Interface chemistry of a nanobody designed against a bacterial YcfA family protein

The site on this bacterial YcfA family protein asks a binder to cover nonpolar helical surface while accommodating an acidic loop beside it. Nonpolar side chains gain from leaving water, whereas carboxylates are costly to bury without a polar partner. All structures and changes in binding described here are computed, and none is measured in the laboratory.

Target sequence: MSQADKLLAKILSGTSDKNIAFEQLCQLLIKLGFDERIRGSHHIYTKDGIEEILNLQPKQGKAKAYQVKQVREVILKYELGEQDESAL

Starting nanobody: QGQLVESGGGLVQPGGSLRLSCADAGDNLGLYATAWYRQAPGKERELVARIGIIGKINYADFVKGRFTISRDNAKSTLYLQMNSLKPEDTAMYYCARRASFDSSIAYWGQGTRVTVSA

Backbone model:
């Protein structure tokens, strides 16, 4: 199992929102197909087909809990991380 | 690494029911994508049902509403309720953990045997 798989499960559980490494969250978003733009300390994520823009900023190397919640909500709303079953 | 253990298999008459259980004895994350597969003698292992990490469910066409997959994340347990069993459902049944970003299988259980015969 990859680190991305483990982090995705951790975020979806909702039990560790205050303890998610910022860099790992950013890498997960890239793996989920988001484009990243960095403006100062802000990491801005967009993806075609997704209306939300994720504006993340670290606090002492960790993601902020409300930002982890925002990421979880987008993952659930757009069903990110699921494989297309018709292609199997 | 996790360790999946299946249970609930057995001998049942046609039209009968069984509930299979799969537990992760390795204290692993319960939110990974999981699935049930089966393998009849002389055949390749085939997907029966799967549940994705966010809860999306898919069934093989041969299930036709007879089986129901479910997951209890608090207990890290996967279930397969099998109703209206037919002799062609006779197989070794396996649970599996799937990777979320591709279709690979991270690991398999040992299997539980289901025999459907008069």
């Amino acid at each position: 199992m990859s680190q991305a798989d483990k982090l995705l499960a951790k975020i979806l559980s909702g039990t560790s929102d205050k303890n998610i490494a910022f860099e790992q969250l950013c890498q997960l978003l890239i793996k989920l197909g988001f484009d990243e733009r960095i403006r100062g300390s802000h990491h801005i994520y967009t993806k075609d087909g997704i209306e939300e823009i994720l504006n993340l900023q670290p606090k002492q190397g960790k993601a902020k809990a409300y930002q982890v919640k925002q990421v979880r909500e987008v993952i659930l709303k757009y069903e990110l991380g699921e494989q297309d079953e018709s292609a199997l | 690494q996790g360790q999946l253990v299946e249970s609930g298999g057995g001998l049942v008459q046609p039209g009968g029911s069984l509930r299979l259980s799969c537990a992760d004895a390795g204290d692993n994350l319960g939110l990974y994508a999981t699935a049930w597969y089966r393998q009849a003698p002389g055949k390749e292992r085939e997907l029966v049902a799967r549940i994705g990490i966010i809860g999306k469910i898919n069934y093989a066409d041969f299930v036709k509403g007879r089986f129901t997959i479910s997951r209890d994340n608090a207990k890290s347990t996967l279930y397969l309720q099998m109703n209206s069993l037919k002799p062609e459902d006779t197989a070794m049944y396996y649970c599996a953990r799937r990777a979320s970003f591709d279709s690979s299988i991270a690991y398999w259980g040992q299997g539980t045997r289901v025999t459907v015969s008069a």

Numbering is sequential along each chain and follows no antibody scheme. The target's helices present A4, L8, A9, L12, L28, L32, I75 and L76, and its acidic stretch carries E79, E82, D84 and E85. In the starting binder, CDR1 meets target M1, A9 and S13, CDR2 spans the helices and the acidic stretch, and CDR3 reaches the surface around target D5. Edited residues always belong to the binder, and the partners they touch belong to the target.

(1) G55→R + S100→T edits a CDR2 glycine that grazes target E82 and a CDR3 serine whose backbone hydrogen-bonds to D5. The variant is predicted to bind more strongly than the start, and both edits are carried forward. R55 forms a salt bridge with E79, a hydrogen bond to the L76 backbone and a backbone bond to E82. T100 adds a side-chain bond to D5 and rests against G81, while binder R50 moves from E85 to Q83 and D84. Charge pairing and the added methyl group may both help, but their shares cannot be separated.

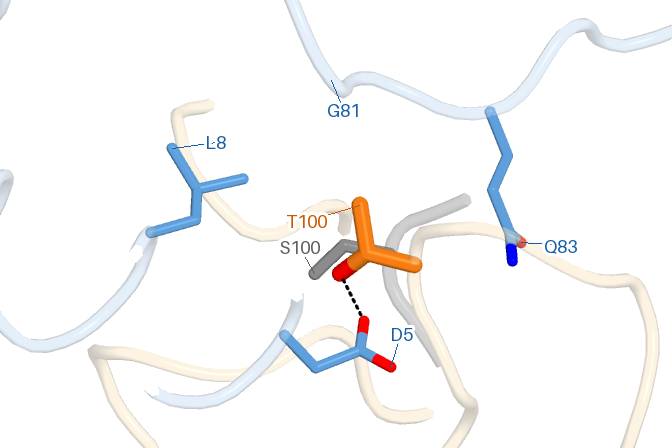
S100→T is shown with the old side chain in gray, the new one in orange, and target D5, L8, G81 and Q83 in blue. Each close-up shows one of several predicted models, with close polar atoms joined by dashes; the text goes by what most predictions agree on, which may be fewer bonds.

(2) L31→W + K56→R replaces a CDR1 leucine that now only brushes target A9 and a CDR2 lysine lying against E82. This variant is a stronger predicted binder than the best design so far and takes its place. W31 covers A9, L12, S13 and L76, and R56 keeps the E82 contacts while adding a salt bridge to E79. The broad indole plausibly suits this largely nonpolar patch, and the guanidinium group the acidic loop.

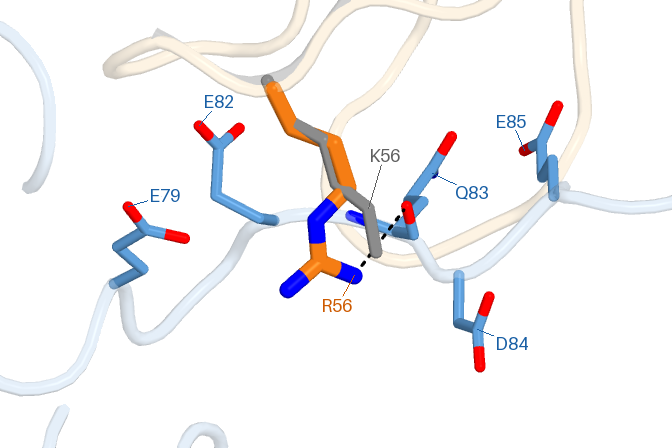
K56→R is shown beside target E79, E82, Q83, D84 and E85.

(3) R50→F + I54→W changes two CDR2 residues, the arginine touching target E85 and the isoleucine seated among I75, L76, E79 and E82. With these edits in place, the modelled binder falls far short of the best design so far. F50 finds no lasting partner. W54 keeps the isoleucine's contacts and bonds to the backbone of E79 and L80, but neighboring binder I53 loses L8 and G81. The larger ring may be displacing its own loop, although the edit at 50 could also contribute.

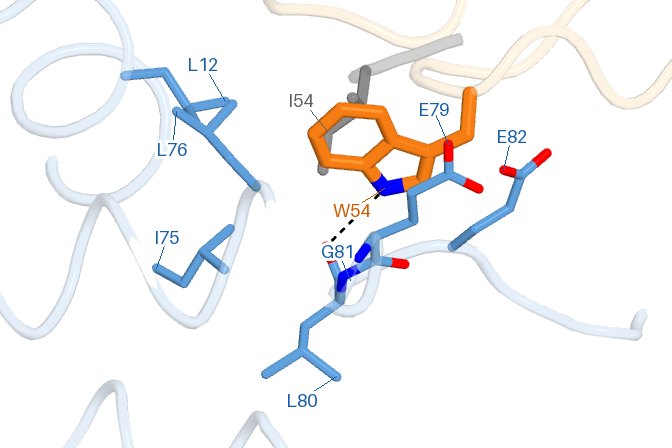
I54→W is shown among target L12, I75, L76, E79, L80 and E82.

(4) R98→K + T100→S alters CDR3, where the arginine skims target M1 and Q83 and the threonine bonds to D5 and Q83 and touches G81. Predicted affinity is severely compromised. K98 reaches D84 and L88, while S100 retains only a side-chain bond to D5. The whole binder shifts, drawing its W31 off L12 and S13 and its Y32 off A9. Even conservative edits in CDR3 thus seem able to cost helix coverage in another loop.

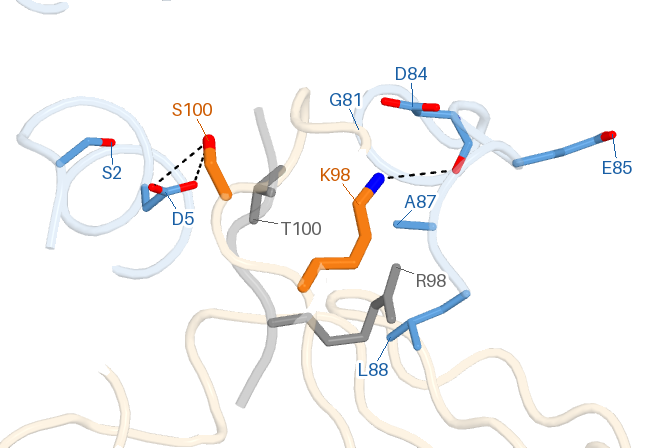
R98→K + T100→S is shown with target D5, G81, D84, E85 and L88.

(5) R55→G + T100→S restores two starting residues, replacing the arginine paired with target E79 and the threonine beside D5 and G81. Binding drops sharply in the model. G55 keeps only the backbone bond to E82. S100 preserves the threonine's hydrogen bonds, but both it and binder I53 lose G81. Because the backbone bonds made by both positions survive, the loss probably reflects the missing arginine side chain, the missing methyl group, or both.

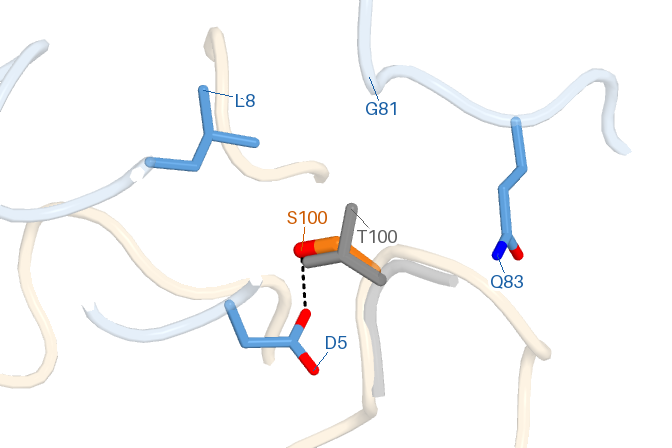
T100→S is shown next to target D5, L8, G81 and Q83.

(6) F101→I + I105→D replaces the CDR3 phenylalanine nestled among target A4, D5, L8, L28, K31 and L32, along with an isoleucine that has no stable partner. The predicted binding outlook is strongly negative. The binder cannot be placed reliably, so its new contacts are unknown. A branched side chain may fail to fill the ring's pocket, and an added carboxylate may be unwelcome near an acidic site.

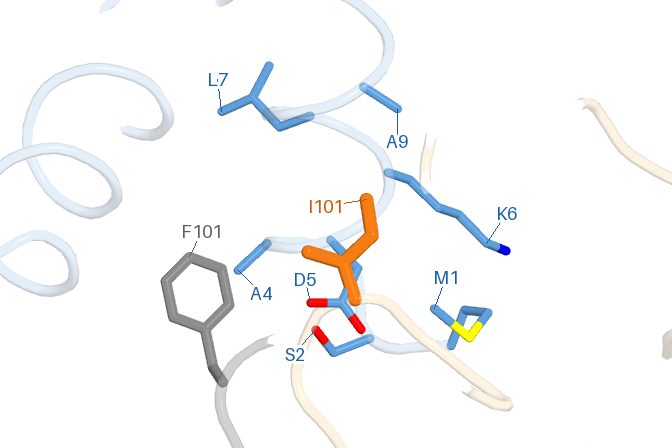
F101→I is overlaid on the earlier design's pose, with target M1, A4, D5 and A9.

(7) Y59→V + D102→I edits a CDR2 and a CDR3 residue, neither in steady contact with the target. The variant is expected to bind far less strongly, and its position on the target is uncertain. Direct contacts do not explain this. One possibility is that binder D102 helps shape the loop that presents F101.

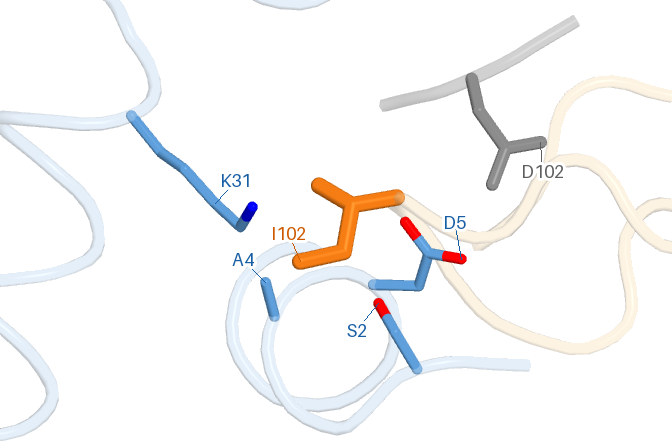
D102→I is superimposed on the earlier design's pose, near target S2, A4, D5 and K31.

(8) G52→K + Y59→I changes a CDR2 glycine in marginal contact with target E82 and the tyrosine that lacks a regular partner. The result is a much weaker predicted binder than the best design so far. K52 lies against E82 and bonds to the backbone of E82 and Q83, but binder I53 loses its backbone bond to E82. A side chain at 52 may interfere with the close approach of the two chains, even when its charge suits the site. The edit at 59 may share responsibility.

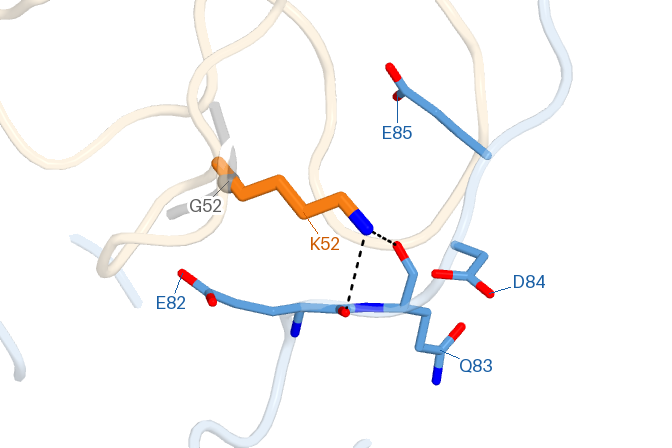
G52→K is shown alongside target E82, Q83, D84 and E85.

(9) W31→L + S104→P replaces the tryptophan covering target A9, L12, S13 and L76 and a CDR3 serine with no persistent contact. With these edits, the binder is predicted to underperform the best design so far by a wide margin. No dependable binding geometry emerges. Leucine offers the helices less surface, and proline could distort CDR3 by restricting its backbone.

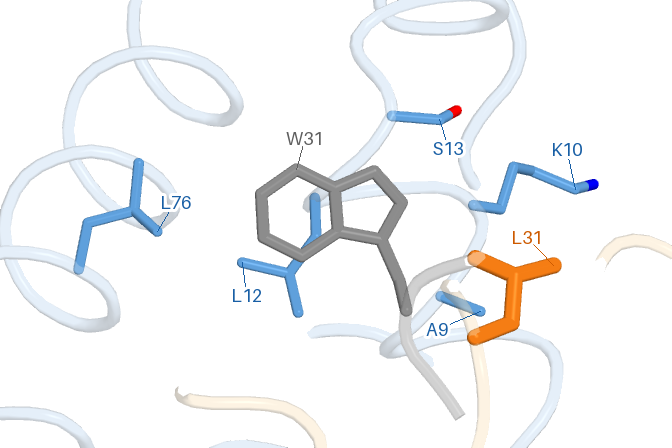
W31→L is laid over the earlier design's pose, with target A9, K10, L12, S13 and L76.

(10) W31→L + A106→D pairs the same CDR1 edit with replacement of a CDR3 alanine that touches target M1. Computed affinity is reduced. L31 reaches only S13, and binder I53 trades G81 for L12. D106 stays on M1 and adds a bond to its backbone. Lost helix coverage is a likely cause, and the smaller penalty than in variant 9 suggests that the proline there carries a cost of its own.

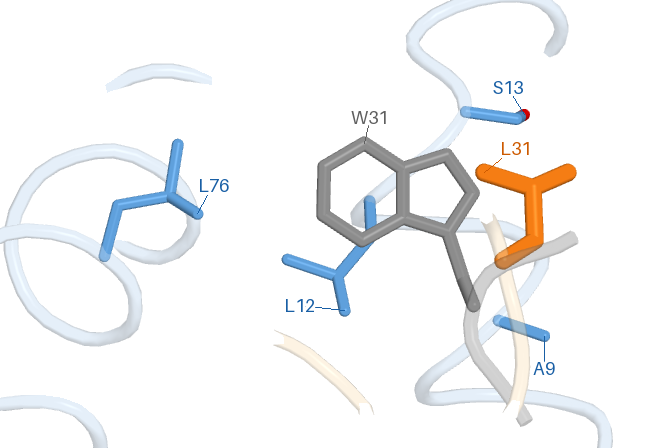
W31→L is shown against target A9, L12, S13 and L76.

(11) R55→H + R98→Y removes the arginine engaging target L76, E79 and E82 and the one lightly touching M1 and Q83. Modelled binding falls steeply, and the complex is too uncertain for contacts to be assigned. Histidine is shorter than arginine and mostly neutral, so it probably cannot maintain the E79 salt bridge. Both edits also take positive charge away from a binder facing an acidic surface.

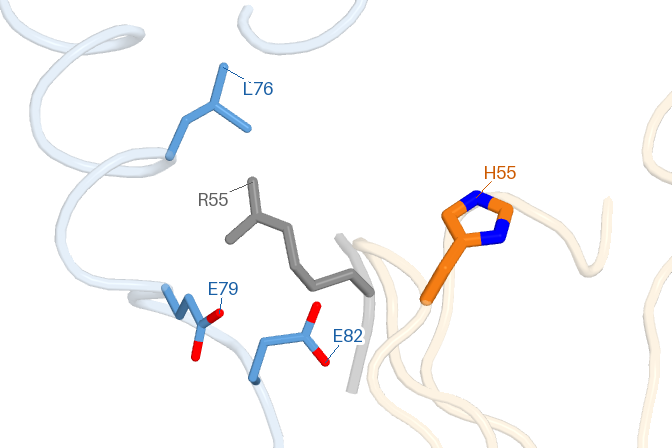
R55→H is shown near target L76, E79 and E82.

(12) Y59→F + F101→A removes the hydroxyl from a tyrosine without steady contacts and the ring from the pocket lined by target L8, L28 and L32. The computed outlook for binding is very poor, with no trustworthy placement of the binder. Alanine would leave the pocket largely empty, which seems a likelier cause than the missing hydroxyl.

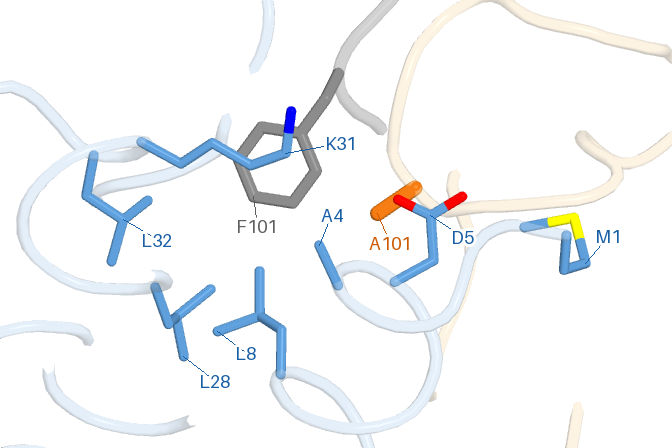
F101→A is overlaid on the earlier design's pose, among target A4, D5, L8, L28, K31 and L32.

(13) I54→V + F101→N shortens the isoleucine against target I75, L76, E79 and E82 and puts an amide in place of the pocket-filling ring. The variant is predicted to bind much less strongly, and its orientation is unresolved. Asparagine is small and polar, presumably a poor match for leucine walls. The effect of valine cannot be judged separately.

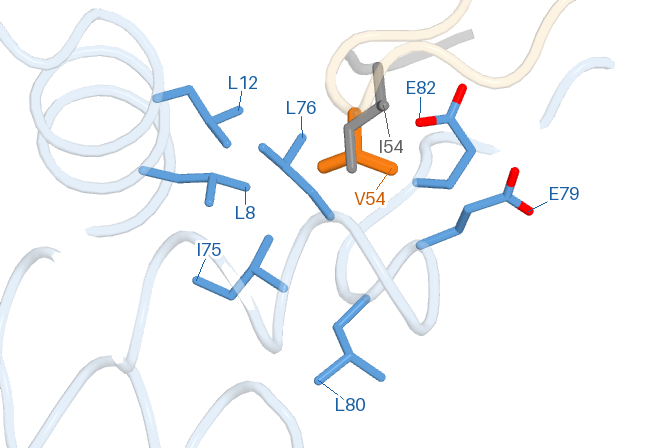
I54→V is shown with target L8, L12, I75, L76, E79 and E82.

(14) W31→L + F101→Q replaces both the indole over target A9 and L12 and the phenyl ring beside L8 and L28. This is a far weaker binder in the computation, again without a reliable pose. Glutamine is longer than asparagine but still polar, and the binder probably loses nonpolar contact at both helical patches together.

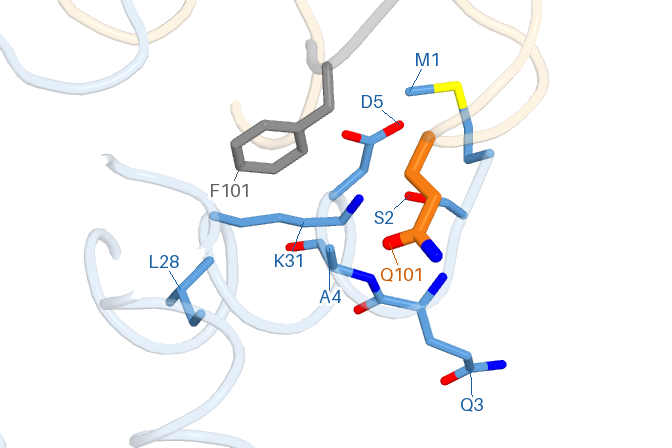
F101→Q is superimposed on the earlier design's pose, with target A4, D5, L28 and K31.

(15) R50→N + Y59→W changes the CDR2 arginine resting on target E85 and the tyrosine with no consistent partner. With these edits in place, the binder is predicted to outbind the best design so far, and both are carried forward. N50 touches L88 instead of E85, while W59 still makes no steady contact. The contacts offer little explanation, although the pair might support the shape of CDR2. Arginine at 50 appears dispensable, so its loss alone is unlikely to explain variant 3.

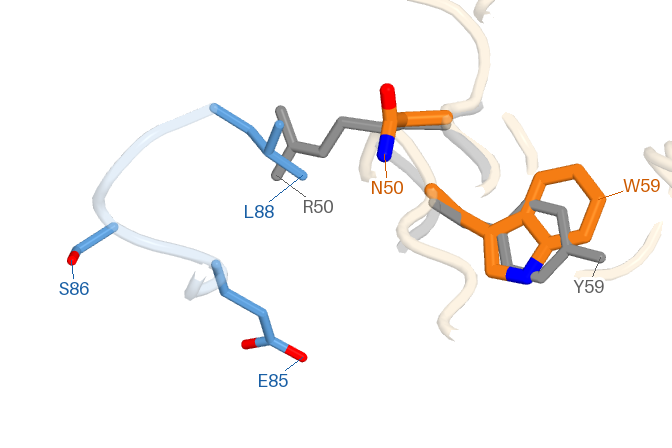
R50→N + Y59→W is shown with target E85, S86 and L88.

(16) I53→N + A106→M replaces the CDR2 isoleucine touching target L8 and G81 and the alanine next to M1. Predicted affinity is lower than that of the best design so far. N53 keeps the backbone bond to E82 but gives up L8 and G81, and M106 gains no partner beyond M1. The likelier cause is the polar side chain at 53, which no longer covers nonpolar surface.

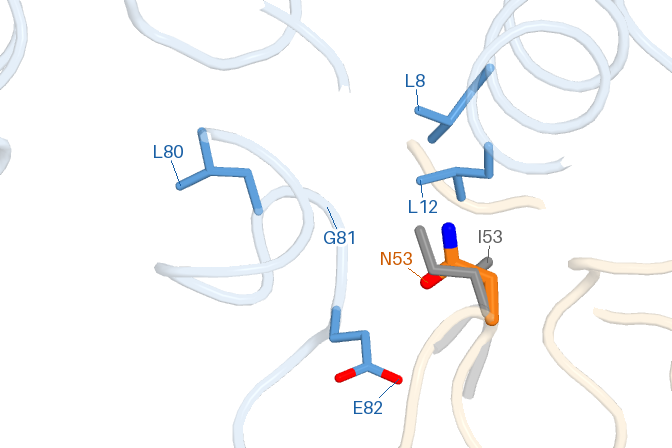
I53→N is shown among target L8, L12, L80, G81 and E82.

(17) G52→Y + N58→W puts aromatic rings in CDR2, at the glycine near target E82 and an asparagine touching L88. Binding drops greatly, according to the model. Y52 contacts E82 and Q83, and W58 contacts E85 and L88. Binder R56, however, loses its E79 salt bridge and its packing against E82, pairing with E85 instead. As in variant 8, filling position 52 accompanies a disturbance of existing CDR2 contacts, which the new ones apparently do not repay.

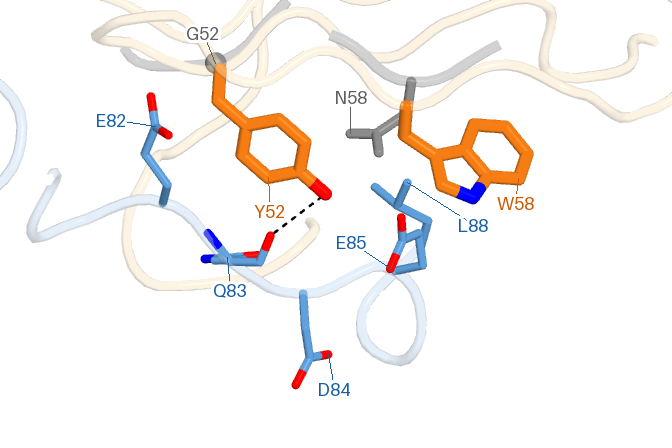
G52→Y + N58→W is shown beside target E82, Q83, D84, E85 and L88.

(18) Y32→R + F101→L replaces the CDR1 tyrosine lying across target M1, D5 and A9 and the phenylalanine in the helical pocket. The predicted outlook is strongly unfavorable. R32 retains only M1. L101 touches A4 and K31 but no longer reaches D5, L8, L28 or L32. Nonpolar character alone therefore seems insufficient to fill the pocket, although the lost tyrosine contacts may also matter.

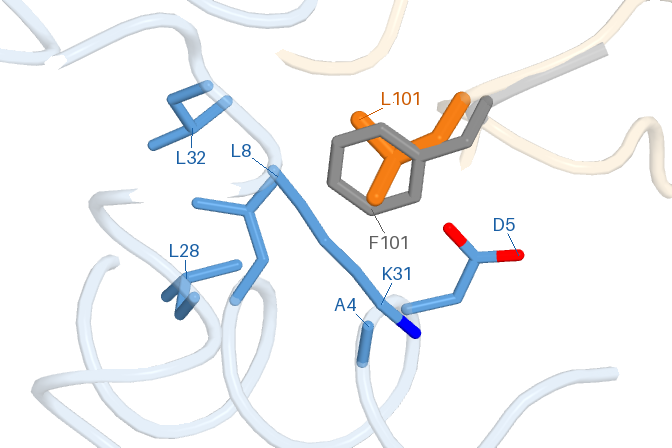
F101→L is shown with target A4, D5, L8, L28, K31 and L32.

The best design overall is variant 15, which carries L31→W + R50→N + G55→R + K56→R + Y59→W + S100→T. It is predicted to bind far more strongly than the start, and its interface is modelled with confidence.

Final nanobody: QGQLVESGGGLVQPGGSLRLSCADAGDNLGWYATAWYRQAPGKERELVANIGIIRRINWADFVKGRFTISRDNAKSTLYLQMNSLKPEDTAMYYCARRATFDSSIAYWGQGTRVTVSA

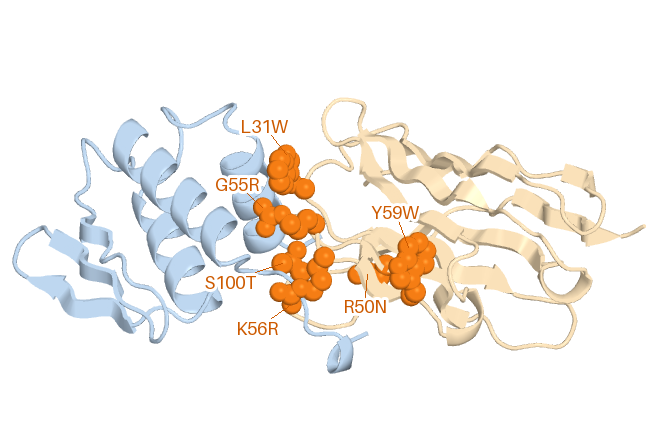
The final complex is shown with the target in pale blue, the binder in pale orange, and the side chains that differ from the start as orange spheres.

On the target's helices, the predictions favor large aromatic side chains supported by aliphatic ones. Binder F101 fills the pocket around target L8, L28 and L32, W31 covers A9, L12, S13 and L76, and Y32 lies across M1, D5 and A9. Isoleucines at binder positions 53 and 54 link the helical surface to the loop. Along the acidic stretch, the favored residues are arginines at 55 and 56, which pair with target E79 and, for R56, also D84. Backbone hydrogen bonds run from CDR2 to target E82 and from CDR3 to Q83, with threonine at 100 fitting against G81. Asparagine at 50 and tryptophan at 59 are favored together, for reasons that remain unclear.

The predictions disfavor smaller or polar replacements for binder F101, leucine at 31, a polar residue at 53, a bulky ring at 54, large side chains in place of G52, and loss of R55 or T100. Edits elsewhere in CDR3 also warrant caution, even where the residue scarcely meets the target. Because every variant combines two edits, these preferences are inferences, best supported where the same pattern recurs, as at positions 31 and 101.